# Reading a nanobody interface on a STAS domain, edit by edit

Let's begin with the surface the binder covered. On our target, a STAS domain-containing protein from Planctomycetota, it was a stretch of beta sheet with neighbouring helices and loops, where charged and hydrophobic side chains lay close together.

Here is the target: MSLKDWSDNIILAELQDDPLFSDDLNSLHESVERRGGCHVVLDFAAVNYLNSSNIAKLLKLRKMMTSTALGKLRLCGIKTGVWGVFLVTGLDKIFDFCDDVPSGLASVQLS

And here is the starting binder, a nanobody of 113 residues: QVQLVESGGGLVQPGRSLRLSCAASGYDVRFSASAWYRQAPGKQRELVASIAFRDRTEYADSVKGRFTISRDNGKNTVYLQMNSLKPEDTAVYYCNVHLDEYWGQGTQVTVSS

Predicted starting complex, target first:
């Protein structure tokens, strides 16, 4: 379980390649749904590959968080090799990104 | 609440320049992809320019080399510099953030001889 309660209203998810990616995303969906709104920071530093199921779970998370209106979602630390997946799919236009986790955490604490 | 306010539109002669501004409040332009769209009367709204993470930009073919999208994180503002304006650039220009979520009210640009 790579999910951390960074603070009362911030979850930090330190993601890894499948199957851990999928396990963590499923747990995160449940946590966000249960709380009804919180900030989520996703750390991609250990993620080397994404498959179509991983992308679908990210999109589901985005939809859940958009509907709560109170939670910010930040994708941080995406490696160059993985970034191409976001570019060719157009996902770079619908998610919010930071270079690293400290920047991501700071960004959800502002405003 | 999130608010986007466009400004800088107007009536100009062909060949002149305008700079559009989109001032954001309630969200931070540093982390979000932002875009300018335009809609001429009787036409579908079309993408003009976008700026994404690490300032990666895209432009419609019709505006490449003439328009430049940028942002000023300190002012929380996205800009569209429009040079060498043509009558076919006449449209209402809209600021957009988070594809489908936040839109401004639009600013009219009219290029007439």

Nobody measured binding here; every structure and outcome came from computational prediction. Residues are numbered sequentially along each chain, without an antibody numbering scheme. Each mutant was made from the best design so far, which I'll call the reference, and its edits were carried forward only if it took over that role.

## 1. L99E

We start in the binder's CDR3 loop, where L99 only grazed the target's K93 and I94. In the prediction, L99E appeared to be neutral. The glutamate packed against target K93, while binder F53 lost its contact with target D99 and binder E101 its hydrogen bond to target T66. Gain and losses may have cancelled, and the reference stayed.

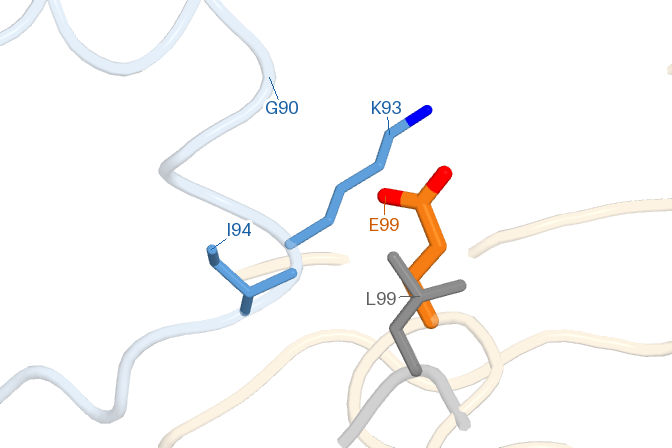
L99E beside target G90, K93 and I94, with the old side chain in gray, the new one in orange and target residues in blue. Dashes in these pictures mark polar contacts in a single prediction; the text counts only contacts that most of the models share.

## 2. A52T+H98Y

In CDR2, A52 lightly touched target D92, and in CDR3, H98 hydrogen-bonded to target D96. Judged against the reference, the predicted hold of A52T+H98Y on the target was far looser. The model could not place the binder reliably. Both edits added bulk, so crowding was plausible, but I can't assign it to either.

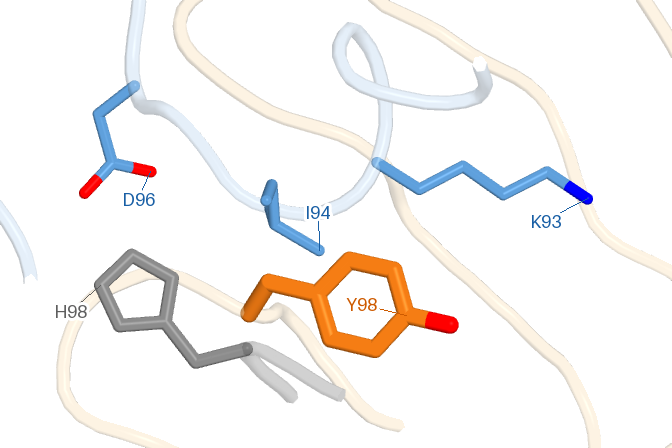
The H98Y edit, with target K93, I94 and D96.

## 3. R30H

R30, in CDR1, had no lasting contact with the target. Given R30H, predicted binding dropped. No dependable arrangement of the complex emerged, and the contacts did not explain why.

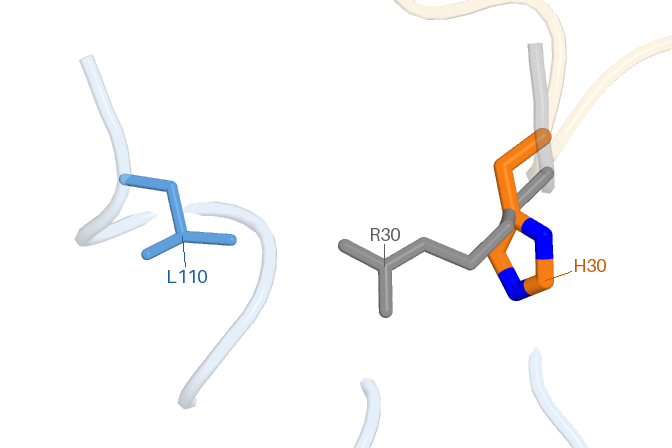
R30H, shown with target L110.

## 4. S32G

Further along CDR1, S32 lay against target D96 and hydrogen-bonded to it. In this model, S32G appeared to leave the binder better at binding the target, and the mutant became the reference.

Notice that the glycine only brushed target F95 and D96, and that binder F53 lost its contact with target D99, so the contacts offered no obvious gain. Glycine has no side chain and allows unusual backbone angles, which may have let the loop settle more comfortably against the target's strand.

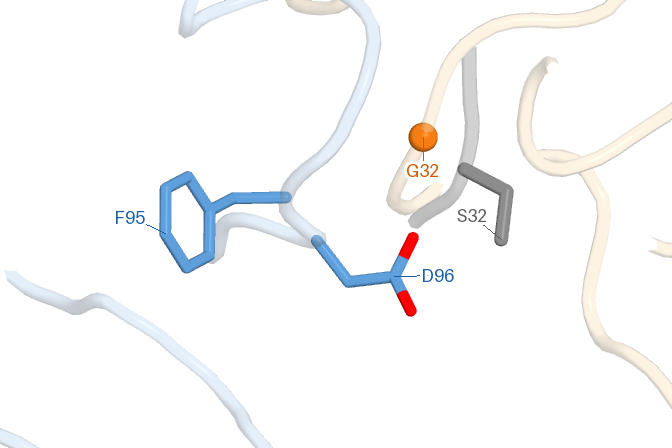
S32G next to target F95 and D96.

## 5. E101W

Back in CDR3, E101 made a hydrogen bond to target T66, on a helix. Following E101W, the modelled complex was less stable. The tryptophan packed against that threonine without the hydrogen bond. A large, uncharged ring probably suited this polar spot, near the target's positive R62, less well than an acid did.

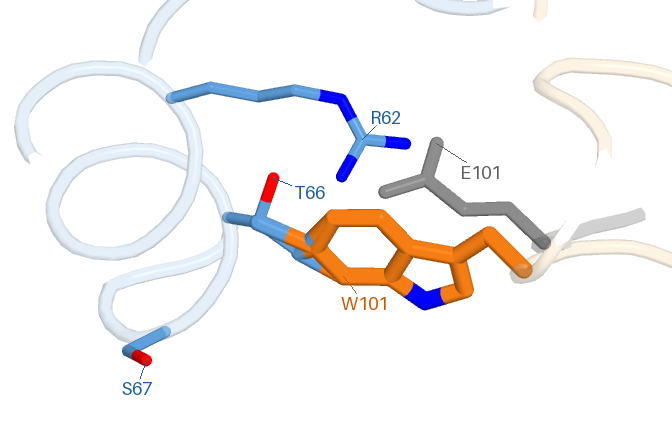
E101W with target R62, T66 and S67.

## 6. G32H

This mutant put histidine in place of binder G32, which had been skimming target F95 and D96. It was predicted to bind far less strongly than the reference. The binder found no convincing position on the target. Since glycine had outdone even serine, the likely reading is that a ring had too little room here.

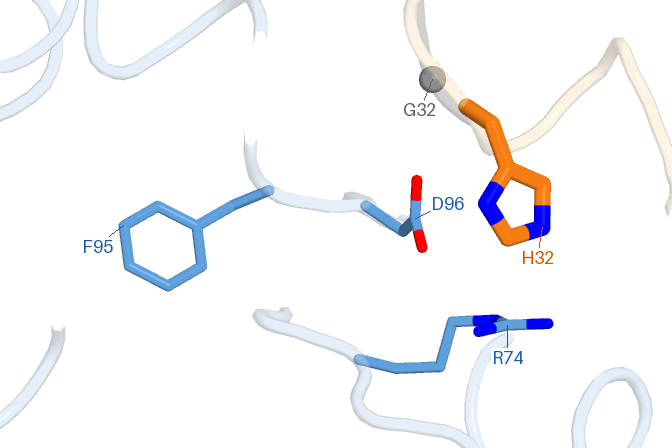
G32H among target R74, F95 and D96.

## 7. R54M+D100Y

Both of these positions made salt bridges: R54 in CDR2 with target D99, and D100 in CDR3 with target R62. By the computation, R54M+D100Y appeared to compromise binding severely. It gave no trustworthy complex. Neutral replacements could not keep those charge pairs, which may explain the loss, though we can't tell how much each edit contributed.

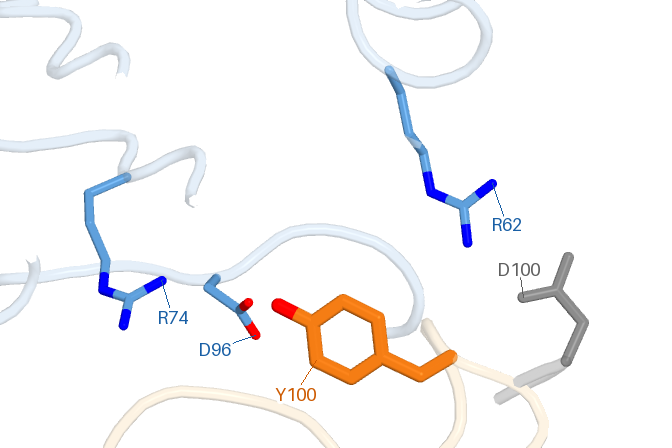
D100Y with target R62, R74 and D96, the mutant overlaid on the earlier design's pose.

## 8. F53W+H98Y

In CDR2, F53 rested on target W83, F97 and C98, while the binder's H98 now lay against target I94. Compared with the reference, F53W+H98Y had a looser predicted grip.

Locally, little looked amiss. The tryptophan kept the same partners, and the tyrosine kept target I94 while adding packing and a hydrogen bond with target D96. Elsewhere, though, binder Y27, D100 and E101 lost their respective contacts with target D96, R62 and T66. One or both larger rings may have nudged the whole binder out of position.

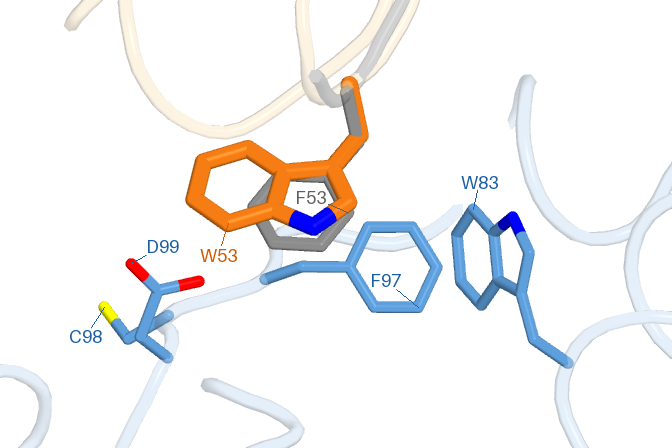
The F53W edit against target W83, F97, C98 and D99.

## 9. A33Y

The small A33, in CDR1, packed against target K93. With A33Y, computed binding rose, and the reference now carried S32G+A33Y.

The tyrosine stayed on that lysine, binder L99 joined it there, and binder F53 regained target D99. An aromatic ring can cover much more of a lysine's hydrocarbon stem than a methyl group can. That packing apparently outweighed what was lost: the salt bridges from binder E58 and D100 to target K93 and R62, and the hydrogen bond from binder E101 to target T66.

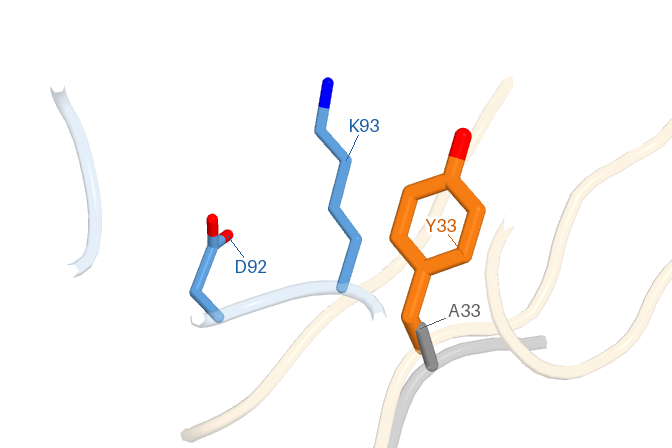
A33Y beside target D92 and K93.

## 10. F31Y+R54K

F31, in CDR1, nestled among target R74, D96, C98 and S107, its backbone hydrogen-bonded to that of target F97. Binder R54 paired with target D99. In the model, F31Y+R54K seemed to leave the binder no better or worse at binding. All of those contacts survived, presumably because one position stayed aromatic and the other positive. Neither edit was carried forward from this mutant.

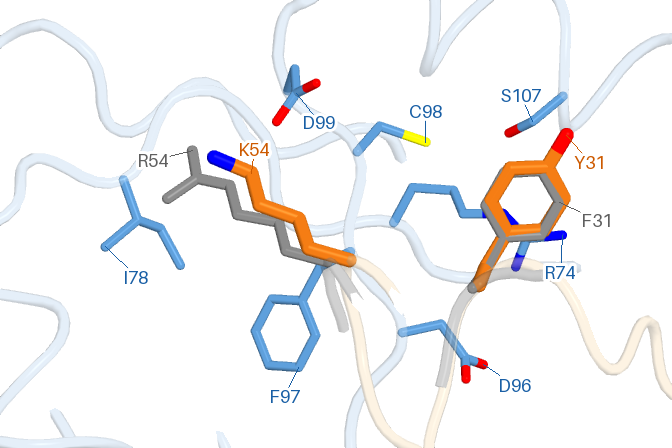
F31Y+R54K with target residues including R74, D96, F97, C98, D99 and S107.

## 11. Y27Q+G32K

In CDR1, Y27 leaned on target D96 and hydrogen-bonded to it, while G32 just reached target F95 and D96. After Y27Q+G32K, the complex was predicted to be less stable.

The glutamine held no steady contact. The lysine formed a salt bridge with target D96, but came close to the like charge of target R74, and binder F31 lost its backbone bond to target F97. The new charge pair may have come at the price of a displaced loop, although the edits were not separated.

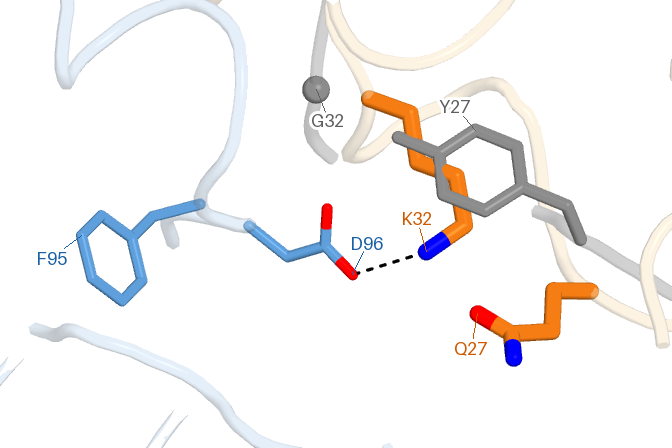
Y27Q+G32K near target F95 and D96.

## 12. F53L

Binder F53 at this stage contacted target W83, F97, C98 and D99. The F53L mutant was expected to bind much less strongly than the reference. The model could not settle on a bound arrangement. Leucine is hydrophobic too, which suggests that this patch needed the reach and flat face of a ring.

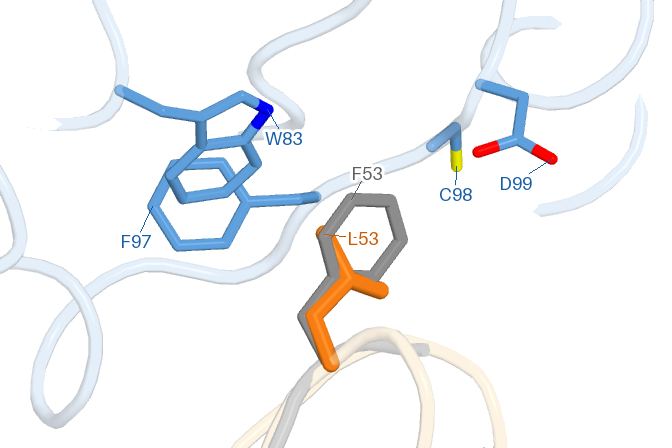
F53L with target W83, F97, C98 and D99.

## 13. Y27F

This edit took the hydroxyl off binder Y27, the residue that packed and hydrogen-bonded with target D96. According to the prediction, Y27F was neutral, so the reference stood. The phenylalanine scarcely met the aspartate, while binder F31 gained packing on target F97. Either the tyrosine's contacts were worth little, or the new packing made up for them.

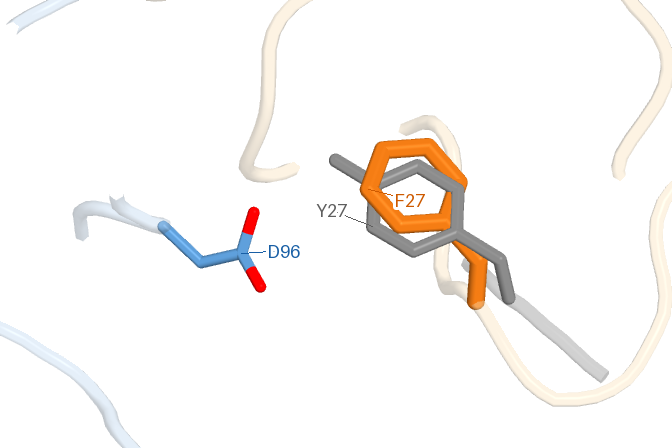
Y27F beside target D96.

## 14. Y102I

At the end of CDR3, Y102 made only glancing contact with target T66. Set against the reference, the modelled hold of Y102I was neither firmer nor looser, and the edit was not kept. The isoleucine had no persistent target contact, consistent with a position at the fringe of the interface.

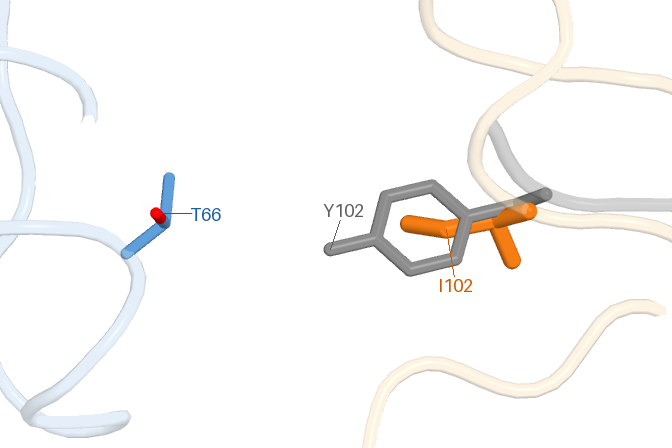
Y102I, shown with target T66.

## 15. F53D

Here aspartate replaced the binder's ring that lay across target W83, F97, C98 and D99. Given F53D, predicted binding fell steeply. No credible placement of the binder remained. The edit probably both removed the aromatic packing and brought a negative charge to a largely hydrophobic patch bordered by an acid.

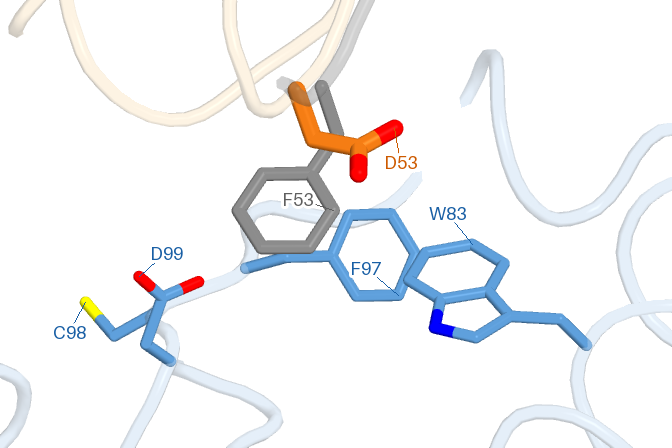
F53D with target W83, F97, C98 and D99.

## 16. Y33D

Binder Y33 packed against target K93, and this edit put an acid in its place. As modelled, Y33D left the binder far worse at binding the target.

The aspartate still touched the lysine, but formed no salt bridge with it. Binder E58 recovered its own bridge to that lysine, and binder L99 gained packing on target I94 while losing a backbone hydrogen bond to target K93. Binder F31 and F53 also let go of target R74 and D99, respectively. An opposite charge seemed a poor substitute for the ring's broad surface.

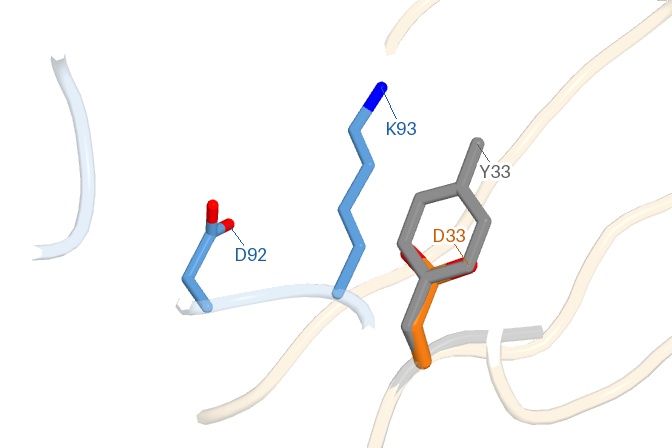
Y33D beside target D92 and K93.

## 17. Y33R+F53L

This mutant changed both binder Y33, which lay on target K93, and binder F53, which lay on target W83, F97, C98 and D99. Following Y33R+F53L, the computed complex was far less stable. Its geometry was too uncertain to read. F53L alone had already caused a large predicted loss, so we learned little about the arginine.

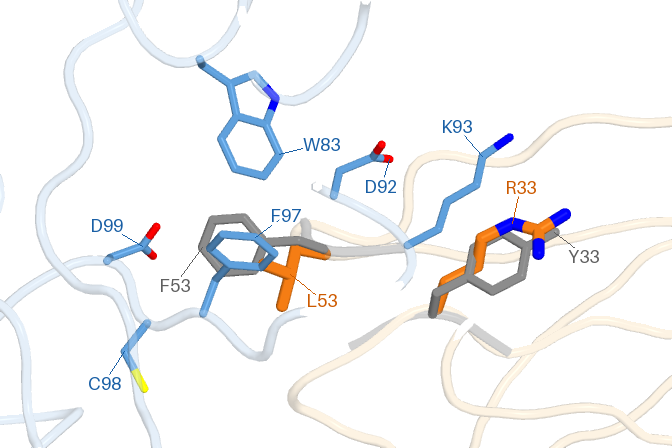
Y33R+F53L overlaid on the earlier design's pose, with target W83, D92, K93, F97, C98 and D99.

## 18. Y33K

Now binder Y33, the ring on target K93, was changed alone to lysine. The Y33K mutant was predicted to bind far more weakly than the reference. It could not be positioned with any confidence. Repulsion between the lysines may have contributed, but aspartate had fared badly too, so loss of the ring, or any charge at this spot, was the likelier common cause.

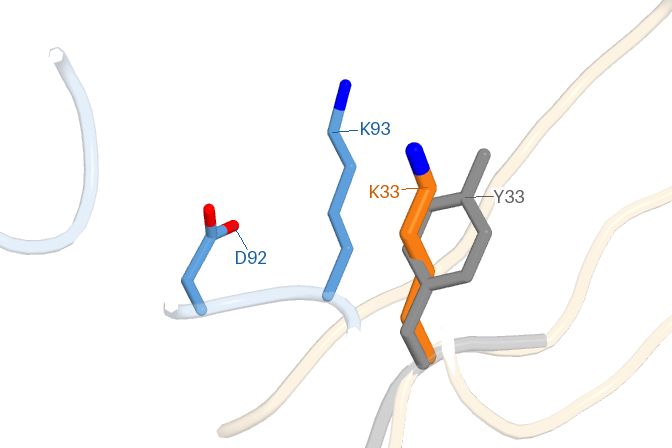
Y33K overlaid on the earlier design's pose, with target D92 and K93.

## 19. Y27K+F31Y

Binder Y27 packed and hydrogen-bonded with target D96. Binder F31 sat among target R74, D96, C98 and S107, with its backbone bond to target F97. In the prediction, Y27K+F31Y appeared to boost binding, and the mutant became the reference.

The lysine formed a salt bridge with target D96, and the tyrosine kept the phenylalanine's contacts. Binder D28 gained salt bridges with target K72 and R74, and binder H98 gained packing on target F95. Better charge matching along CDR1 was a plausible reason. F31Y had been part of a neutral pair earlier, but neither edit was tried alone, so the credit belongs to the combination.

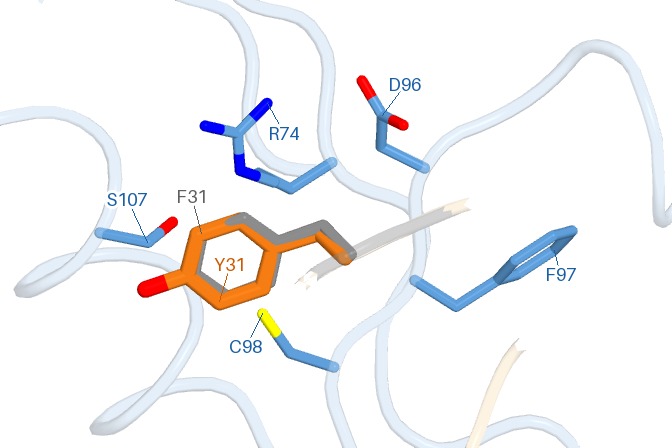
The F31Y edit among target R74, D96, F97, C98 and S107.

## The resulting design

That brings us to the best design overall, Y27K+F31Y+S32G+A33Y. All its edits lay in CDR1, its interface was modelled with confidence, and it was predicted to bind far better than the start.

Here is its sequence: QVQLVESGGGLVQPGRSLRLSCAASGKDVRYGYSAWYRQAPGKQRELVASIAFRDRTEYADSVKGRFTISRDNGKNTVYLQMNSLKPEDTAVYYCNVHLDEYWGQGTQVTVSS

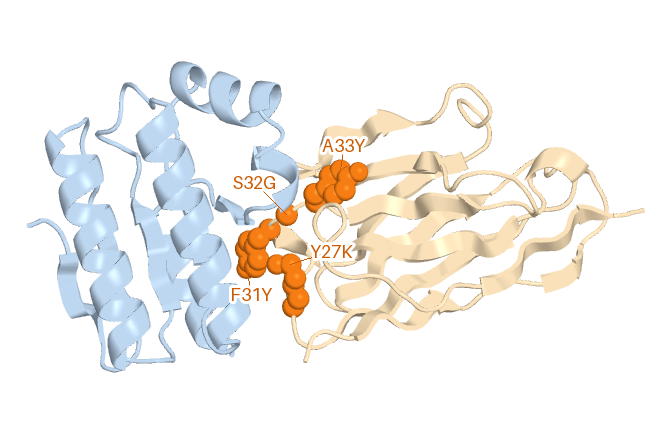
The whole final complex, with the target in pale blue, the binder in pale orange and the side chains that differ from the start as orange spheres.

## What this target wanted from a binder

So what should you take away? The predictions favored aromatic side chains at the heart of the interface. At binder position 53, that meant phenylalanine against target W83, F97 and C98. At 33, it meant tyrosine along target K93. At 31, either phenylalanine or tyrosine fitted, with the backbone bonded to target F97. Between those CDR1 rings, glycine at 32 did best.

Around that core, the favored design matched the target's charges: binder K27 with target D96, binder D28 with target K72 and R74, binder R54 with target D99, and binder E101 with target R62. In CDR3, H98 hydrogen-bonded to target D96 and the backbone of target I94, and L99 to the backbone of target K93. Most of these contacts were never tested in isolation.

On the binder, the predictions argued against bulk at 32, a charge at 33, losing the ring at 53, tryptophan at 101 and, for unclear reasons, histidine at 30. Above all, they favored keeping the rings seated and CDR1 close to the target's strand, even at the cost of a side-chain hydrogen bond or salt bridge.